Scientist: The target is a NarX-like N-terminal domain-containing protein from Oceanospirillales, possibly just one domain: MSFRWLVPFLLLFQGSLAWGVTQDDVYAMKRHVFHIVSAFHIITLEAGDQPAIDRLDEKLADAEALLETLEVKEDSVIAEDMQTLKAFWPRFKEHALANDIQDNGYTNAYAIVDINKRRDDMIELLDAIETKVLALYEEEPLRIRLLQLSVEMEQLTMAYLLLSTMVGGAEGIYTGDNNVESTDAMAAAFGQRLRTLIEQARDSDTIGNESLEKGPFSRLADHFRASCLIFR

The starting nanobody is: QVQLQESGGGLVQAGGSLRLSCAASGSITRKDVMGWYRQAPGKQREFVAISLDKGTDLAGSVKGRFTISRDNAKNTVYLQMNSLEPEDTAVYYCNVVKNKRRYWGQGTQVTVSA

Structure prediction before any mutation:
């Protein structure tokens, strides 16, 4: 047997033995939550069109696939949090599927209030897990900040989609505390944080004596710029 | 912002004990995570222990010898290190996670002589 296969096998085995929840997993789950709520609002904006409903089902399936892969040891400090998250998921899914526009011709205001509450419950659970995972694993601080901004981008997108249901003729839908003024303030703060982070990413690549055209932080920053342009 | 100050490092014979302390500035609550990492010469910084609102976690290499505790009234986390071995020689760093941000102390040297 060639010696070359021992090294790749050990790397794959180490990855498999990291059955814990990573920072990437937490931020991906948070993005999934906001994607699902955004898909809920898109169903309203598209008047219950079947392709919009199918996209919600796809977003739910993507989130479930990730959630199914998240395994922790029973004695892990996040095991109880993960059990609670997995146990809560069916309630969130139930409310994500409760856009009744096909039946009623409009989205029920209580359905919007309910998915917003279940979203907040999911994010609260994920925030608790995030705090513990950040403490358990050291990661590049700039990379973590970029991941956190990716979640903020999805939250901002969701907020504007909800506001669009008010303008798009969805009369009588409660938006909670979302309004144009507060959402525009959030967008401006996000833009400033993104600009600051892009400059920090470029400076970090330069300070590392890597005059590469694209360092690891610059590549991450470019990804977020591209994502940001999609939502303009 | 959180500022961290470690103390209690030093030189100890193998089999001995040390108690590290880390005082945090600012408002630290039970929901904030406090903990310890260490970096031996020529090695990457590695996890040692964390204190959470519902318990603690320790690296397998220190389980049974080290204990972590905290005093929330003093915003202070402690690492009790017993049965010290030369392999425990490292700079020990205090760590806090608050508001989704990680904060590091300056580190305190622990040296375990044979």
């Amino acid at each position: 047997m060639s010696f070359r296969w021992l090294v790749p096998f050990l790397l794959l085995f180490q990855g498999s033995l990291a059955w814990g929840v990573t920072q990437d997993d937490v931020y991906a789950m948070k993005r999934h939550v906001f994607h699902i709520v955004s898909a809920f609002h898109i169903i309203t904006l598209e008047a219950g069109d079947q392709p919009a409903i199918d996209r919600l089902d796809e977003k739910l399936a993507d989130a479930e696939a990730l959630l199914e892969t998240l395994e922790v040891k029973e004695d892990s400090v996040i095991a109880e949090d993960m059990q609670t998250l997995k146990a809560f998921w069916p309630r969130f899914k139930e409310h994500a599927l409760a856009n009744d526009i096909q039946d009623n011709g409009y989205t029920n205001a209580y359905a919007i209030v309910d998915i917003n509450k279940r979203r907040d419950d999911m994010i609260e659970l994920l925030d608790a897990i995030e705090t513990k995972v950040l403490a358990l694993y050291e990661e590049e601080p700039l990379r973590i900040r970029l991941l956190q901004l990716s979640v903020e981008m999805e939250q901002l997108t969701m907020a504007y989609l909800l506001l669009s249901t008010m303008v798009g003729g969805a009369e009588g839908i409660y938006t909670g505390d979302n309004n144009v003024e507060s959402t525009d303030a959030m967008a401006a703060a996000f833009g400033q944080r993104l600009r600051t982070l892009i400059e920090q990413a470029r400076d970090s690549d330069t300070i590392g004596n890597e005059s590469l055209e694209k360092g690891p932080f610059s590549r991450l920053a470019d990804h977020f710029r591209a994502s940001c342009l999609i939502f303009r | 912002q959180v500022q961290l100050q470690e103390s209690g490092g030093g030189l100890v014979q193998a089999g001995g004990s040390l108690r590290l302390s880390c005082a945090a500035s600012g408002s630290i609550t039970r929901k904030d995570v406090m903990g310890w990492y260490r970096q031996a010469p020529g090695k990457q910084r590695e996890f040692v222990a964390i204190s959470l609102d519902k318990g603690t976690d320790l690296a397998g290499s220190v389980k049974g010898r080290f204990t972590i505790s905290r005093d929330n009234a003093k915003n202070t986390v402690y690492l009790q290190m017993n049965s010290l071995e030369p392999e425990d020689t490292a700079v020990y760093y205090c760590n806090v996670v608050k508001n989704k941000r990680r904060y590091w102390g300056q580190g305190t040297q622990v040296t375990v002589s044979a």

How does it sit?

Colleague: All structures and effects on binding here are computed, not measured. Numbering runs sequentially along each chain, without an antibody scheme. The binder's V33, F47, I50 and V97 cover a target helix around T131, L134, A135 and L136. Binder Y37 and R102 hydrogen-bond to the backbone where that helix ends, while L52 and D57 rest against target loop residue V77. Binder R45 forms a salt bridge with target E138, K63 with D75, and K100 with D127 and E130.

Scientist: What does D53G do in CDR2?

Colleague: It is computed to be unfavorable, leaving no reliable pose. D53 has no stable target contact, so lost contacts don't explain this. Glycine may make the loop too flexible.

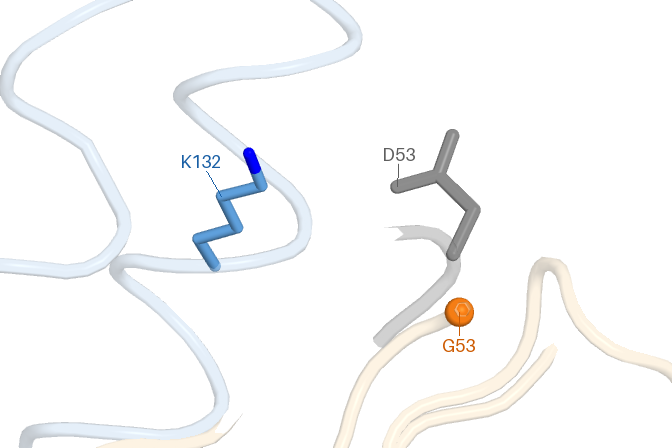
Binder mutation D53G near target K132, with the old side chain gray, the new one orange and target residues blue. In every panel, a dashed line is a polar contact in that particular model; only those that persist from model to model count as bonds in the text.

Scientist: And R102G, in CDR3?

Colleague: This design is computed to be unfavorable, with no dependable placement on the target. R102 hydrogen-bonds to the backbone of target L134 and Y137 and lies against E138. Arginine suits the exposed carbonyls at a helix end, and glycine presumably gives up that anchor.

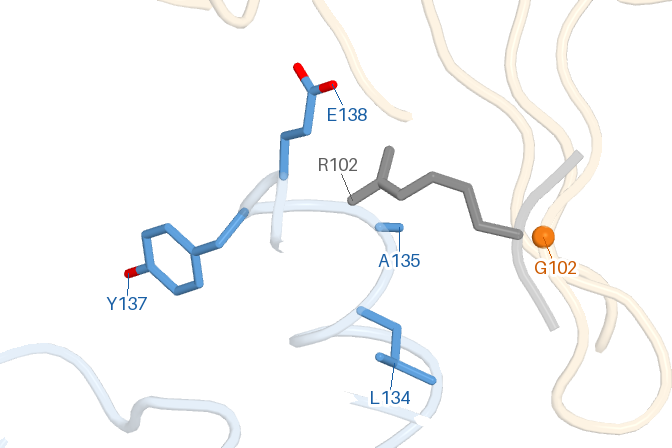
R102G, laid onto the earlier design's pose, with target L134, A135, Y137 and E138.

Scientist: What about V97F, also in CDR3?

Colleague: The computed effect is unfavorable, and the pose becomes uncertain. Valine nestles against target T131, L134 and A135. I infer that this close fit leaves too little room for an aromatic ring.

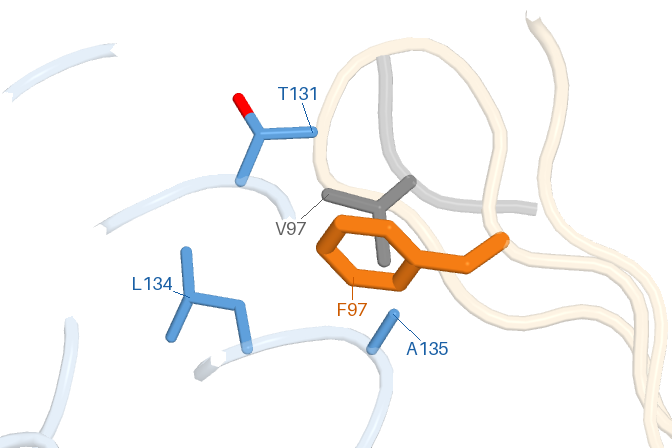
V97F with target T131, L134 and A135.

Scientist: How does N95I fare, at the base of CDR3?

Colleague: It is computed to be favorable and becomes the reference. Both side chains only graze target A135. Meanwhile, binder R102 trades its hydrogen bond to the L134 backbone for one to the E139 backbone, and now packs against L134. Isoleucine may help seat the loop, though its own contacts don't account for the gain.

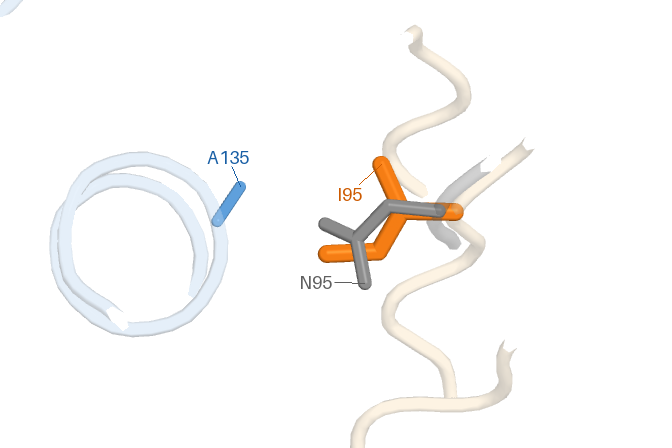
N95I with target A135.

Scientist: With I95 in place, what does D57Q do in CDR2?

Colleague: That mutation is computed to be strongly favorable, so it joins the reference. Aspartate only rests against target V77. Glutamine keeps that contact, reaches W19 and L136, and hydrogen-bonds to the V77 backbone. A longer, uncharged side chain probably suits this hydrophobic patch, with its amide serving the polar backbone alongside.

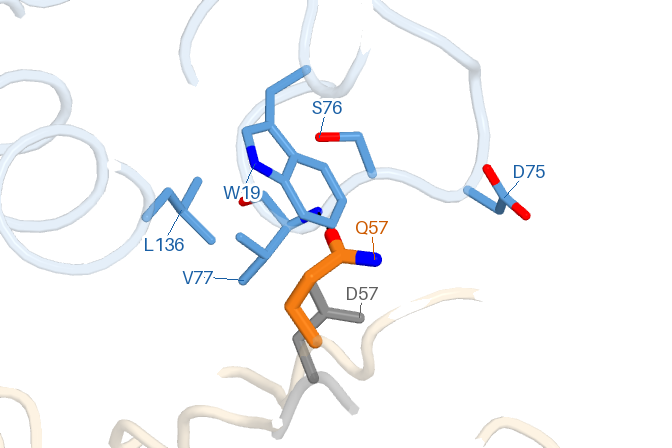
D57Q with target W19, D75, S76, V77 and L136.

Scientist: And K98T, in CDR3?

Colleague: It comes out neutral in the prediction, so K98 stays. Neither residue makes lasting contact with the target, which may be why the charge matters little.

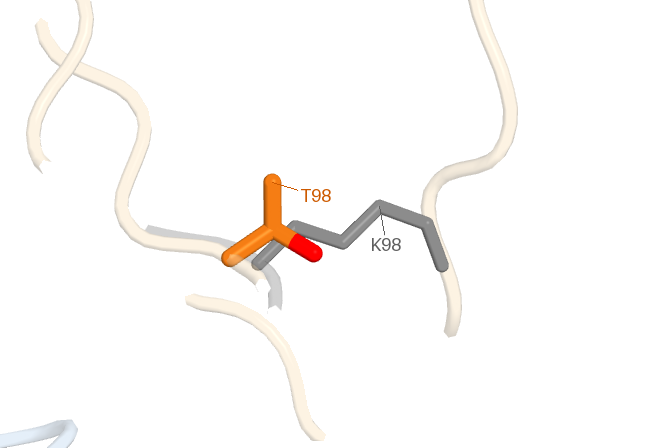
K98T, with no target residue close enough to draw.

Scientist: What happens with K31H, in CDR1?

Colleague: The computed result is essentially unchanged, and the reference stands. Lysine brushes target T131, while histidine has no regular partner. Binder L52 picks up target V77 as V33 loses T131, shifts that may offset each other.

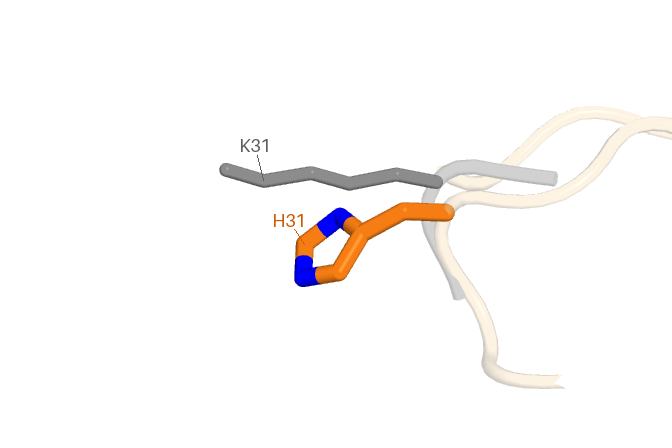
K31H, with no target residue near enough to show.

Scientist: How about Q57V?

Colleague: Valine there is computed to be strongly unfavorable. It keeps the packing against target V77 but loses W19, L136 and the backbone hydrogen bond. Elsewhere, binder Y37 loses its bond to the Y137 backbone, F47 leaves W19, and K63 loses its salt bridge with D75. A short side chain with no polar tip seems unable to hold this region together.

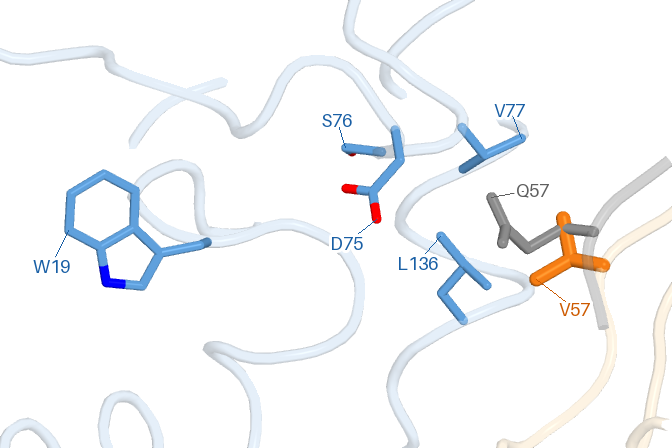
Q57V with target W19, D75, S76, V77 and L136.

Scientist: What does L52M do in CDR2?

Colleague: It is computed to make little difference and isn't kept. In the reference, leucine lies against target K132. The similarly sized methionine does too and adds V77, but the extra contact brings no clear benefit.

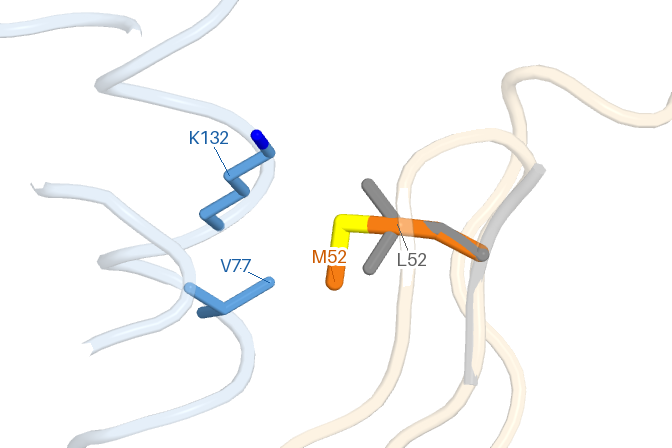
L52M with target V77 and K132.

Scientist: And N99D, in CDR3?

Colleague: The prediction is neutral, so N99 remains. Neither the amide nor the acid engages the target consistently, and the added charge apparently has little to act on.

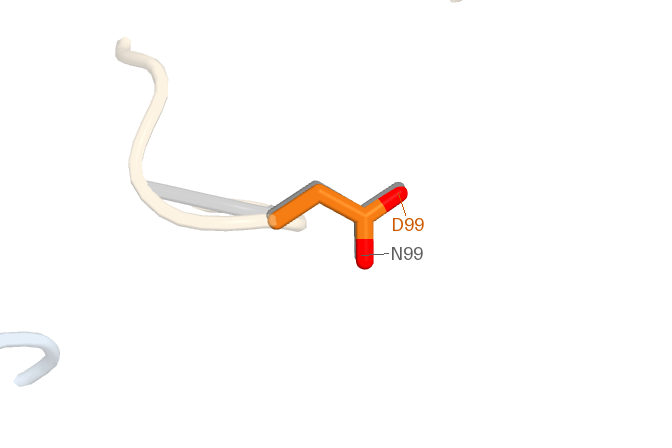
N99D, with no target residue within drawing range.

Scientist: What about Q57F?

Colleague: This design is computed to be strongly unfavorable. The ring packs against target V77 and L136, but loses W19 and cannot make glutamine's hydrogen bond. The binder also loses V33's contact with T131, F47's with W19, and K63's salt bridge with D75. Hydrophobic bulk seems a poor substitute for the amide.

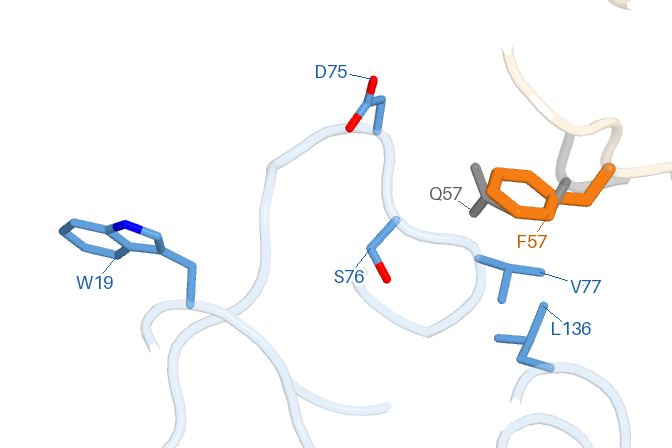
Q57F with target W19, D75, S76, V77 and L136.

Scientist: How does L52A turn out?

Colleague: It is computed to be favorable and is carried forward with N95I and D57Q. Alanine still touches target K132, which now also packs against binder V33 and forms a salt bridge with D53. Target E138 gains packing from binder Y37 and loses it from R102. The smaller side chain probably opens room around K132, which would fit the lack of gain from methionine.

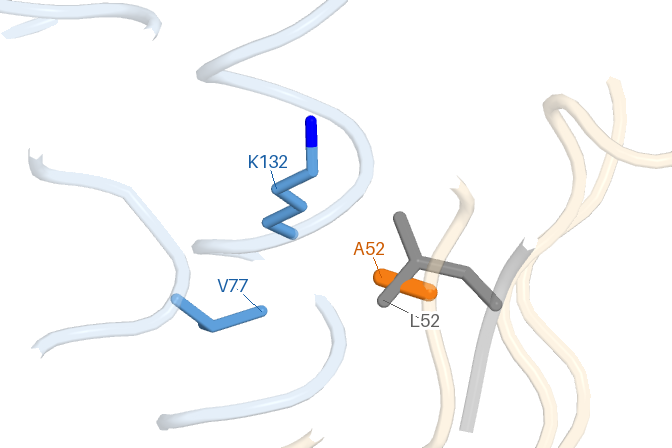
L52A with target V77 and K132.

Scientist: What does K100D do in CDR3?

Colleague: Its computed effect is about neutral, so K100 stays. Lysine pairs with target D127 and rests against E130, but sits near the like-charged K30. Aspartate gives up all three, keeps the backbone hydrogen bond to Q148 and packs against that residue. The backbone of binder N99 also gains a hydrogen bond to T131. These gains and losses may cancel.

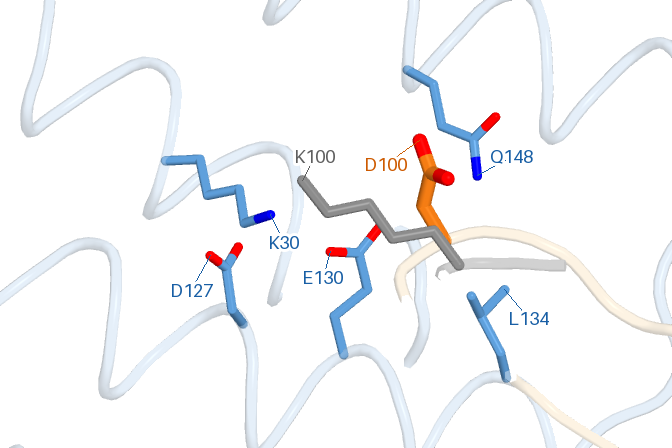
K100D with target K30, D127, E130, L134 and Q148.

Scientist: And I50W, in CDR2?

Colleague: Tryptophan is computed to be strongly unfavorable, and no trustworthy pose emerges. Isoleucine sits against target A135 and L136, in the middle of the interface. The much larger indole likely keeps the surfaces from meeting.

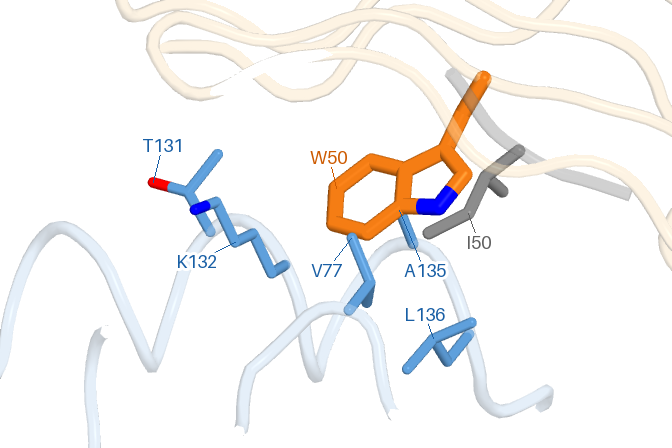
I50W with target V77, T131, K132, A135 and L136.

Scientist: What does Q57F do now that the reference carries A52?

Colleague: It is again computed to be unfavorable, though less severely. The ring now touches target W19 and V77 but misses L136, and binder I50 loses A135. In both backgrounds, phenylalanine covers only part of glutamine's patch and lacks the bond to the V77 backbone, which suggests that both reach and polarity matter.

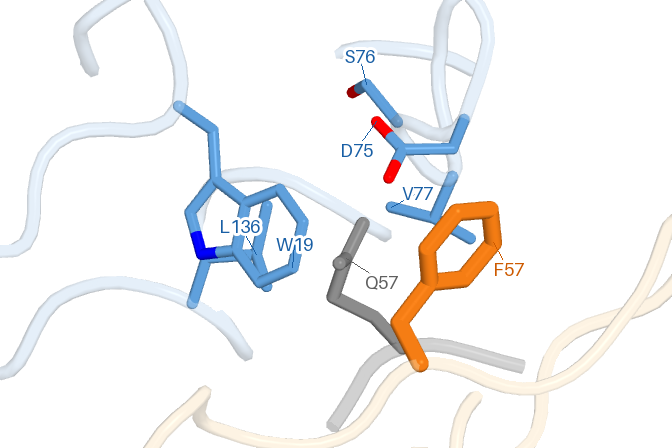
Q57F in the A52 background, with target W19, D75, S76, V77 and L136.

Scientist: How about K54H, in CDR2?

Colleague: No appreciable change is computed, and K54 stays. Lysine lies against target E80 and forms salt bridges with E80 and D81, whereas histidine only skims E80. Those bridges may be worth little because water competes for exposed charges.

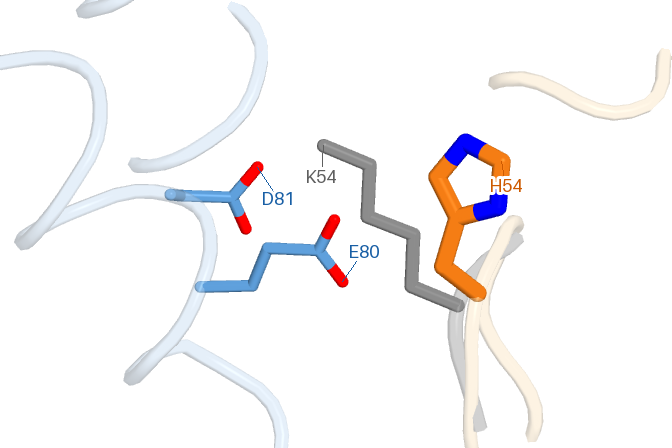
K54H with target E80 and D81.

Scientist: And L58I, also in CDR2?

Colleague: It is computed to be neutral and isn't adopted. Leucine has only a glancing contact with target W19 and isoleucine has no persistent one, so little seems at stake.

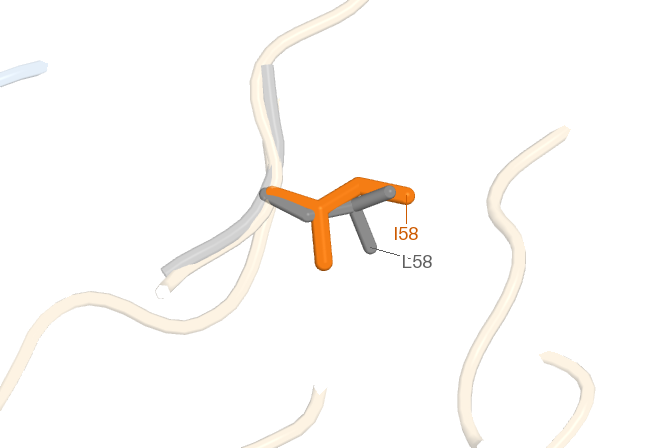
L58I, with no target residue close enough to appear.

Scientist: Which design is best overall?

Colleague: L52A/D57Q/N95I, which is computed to be far more favorable than the start and has a confidently predicted interface. Its sequence is: QVQLQESGGGLVQAGGSLRLSCAASGSITRKDVMGWYRQAPGKQREFVAISADKGTQLAGSVKGRFTISRDNAKNTVYLQMNSLEPEDTAVYYCIVVKNKRRYWGQGTQVTVSA

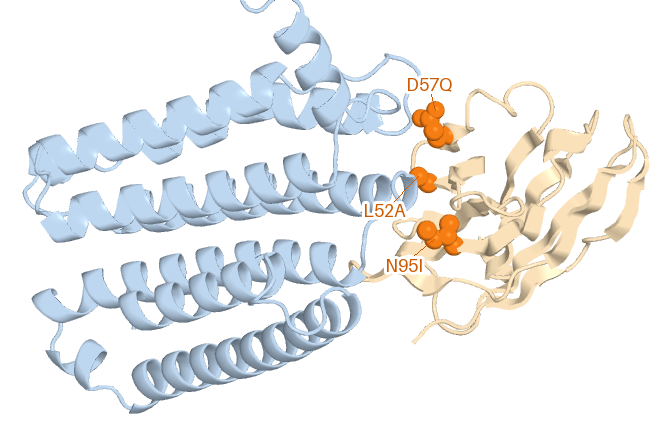
The whole final complex, with the target pale blue, the binder pale orange and side chains that differ from the start as orange spheres.

Scientist: So what does this target want from a binder?

Colleague: The predictions favor a close hydrophobic fit over the target helix from T131 to L136, supplied by binder V33, F47, I50 and V97. At 50 and 97, keep the aliphatic side chains and avoid the large rings tried there. Where the helix ends, binder Y37 and R102 hydrogen-bond to the target backbone and R45 pairs with E138; avoid stripping R102 to glycine.

The largest predicted gain comes from glutamine at binder position 57, which spans target W19, V77 and L136 and bonds to the V77 backbone. Aspartate, valine and phenylalanine all fare worse. The predictions also favor isoleucine at 95, alanine at 52, and aspartate over glycine at 53, where it can meet target K132.

The substitutions tried at binder positions 31, 54, 58, 98, 99 and 100 change little, even when they remove salt bridges. Fit around the helix and the neighboring V77 loop appears to matter more than charge at the rim.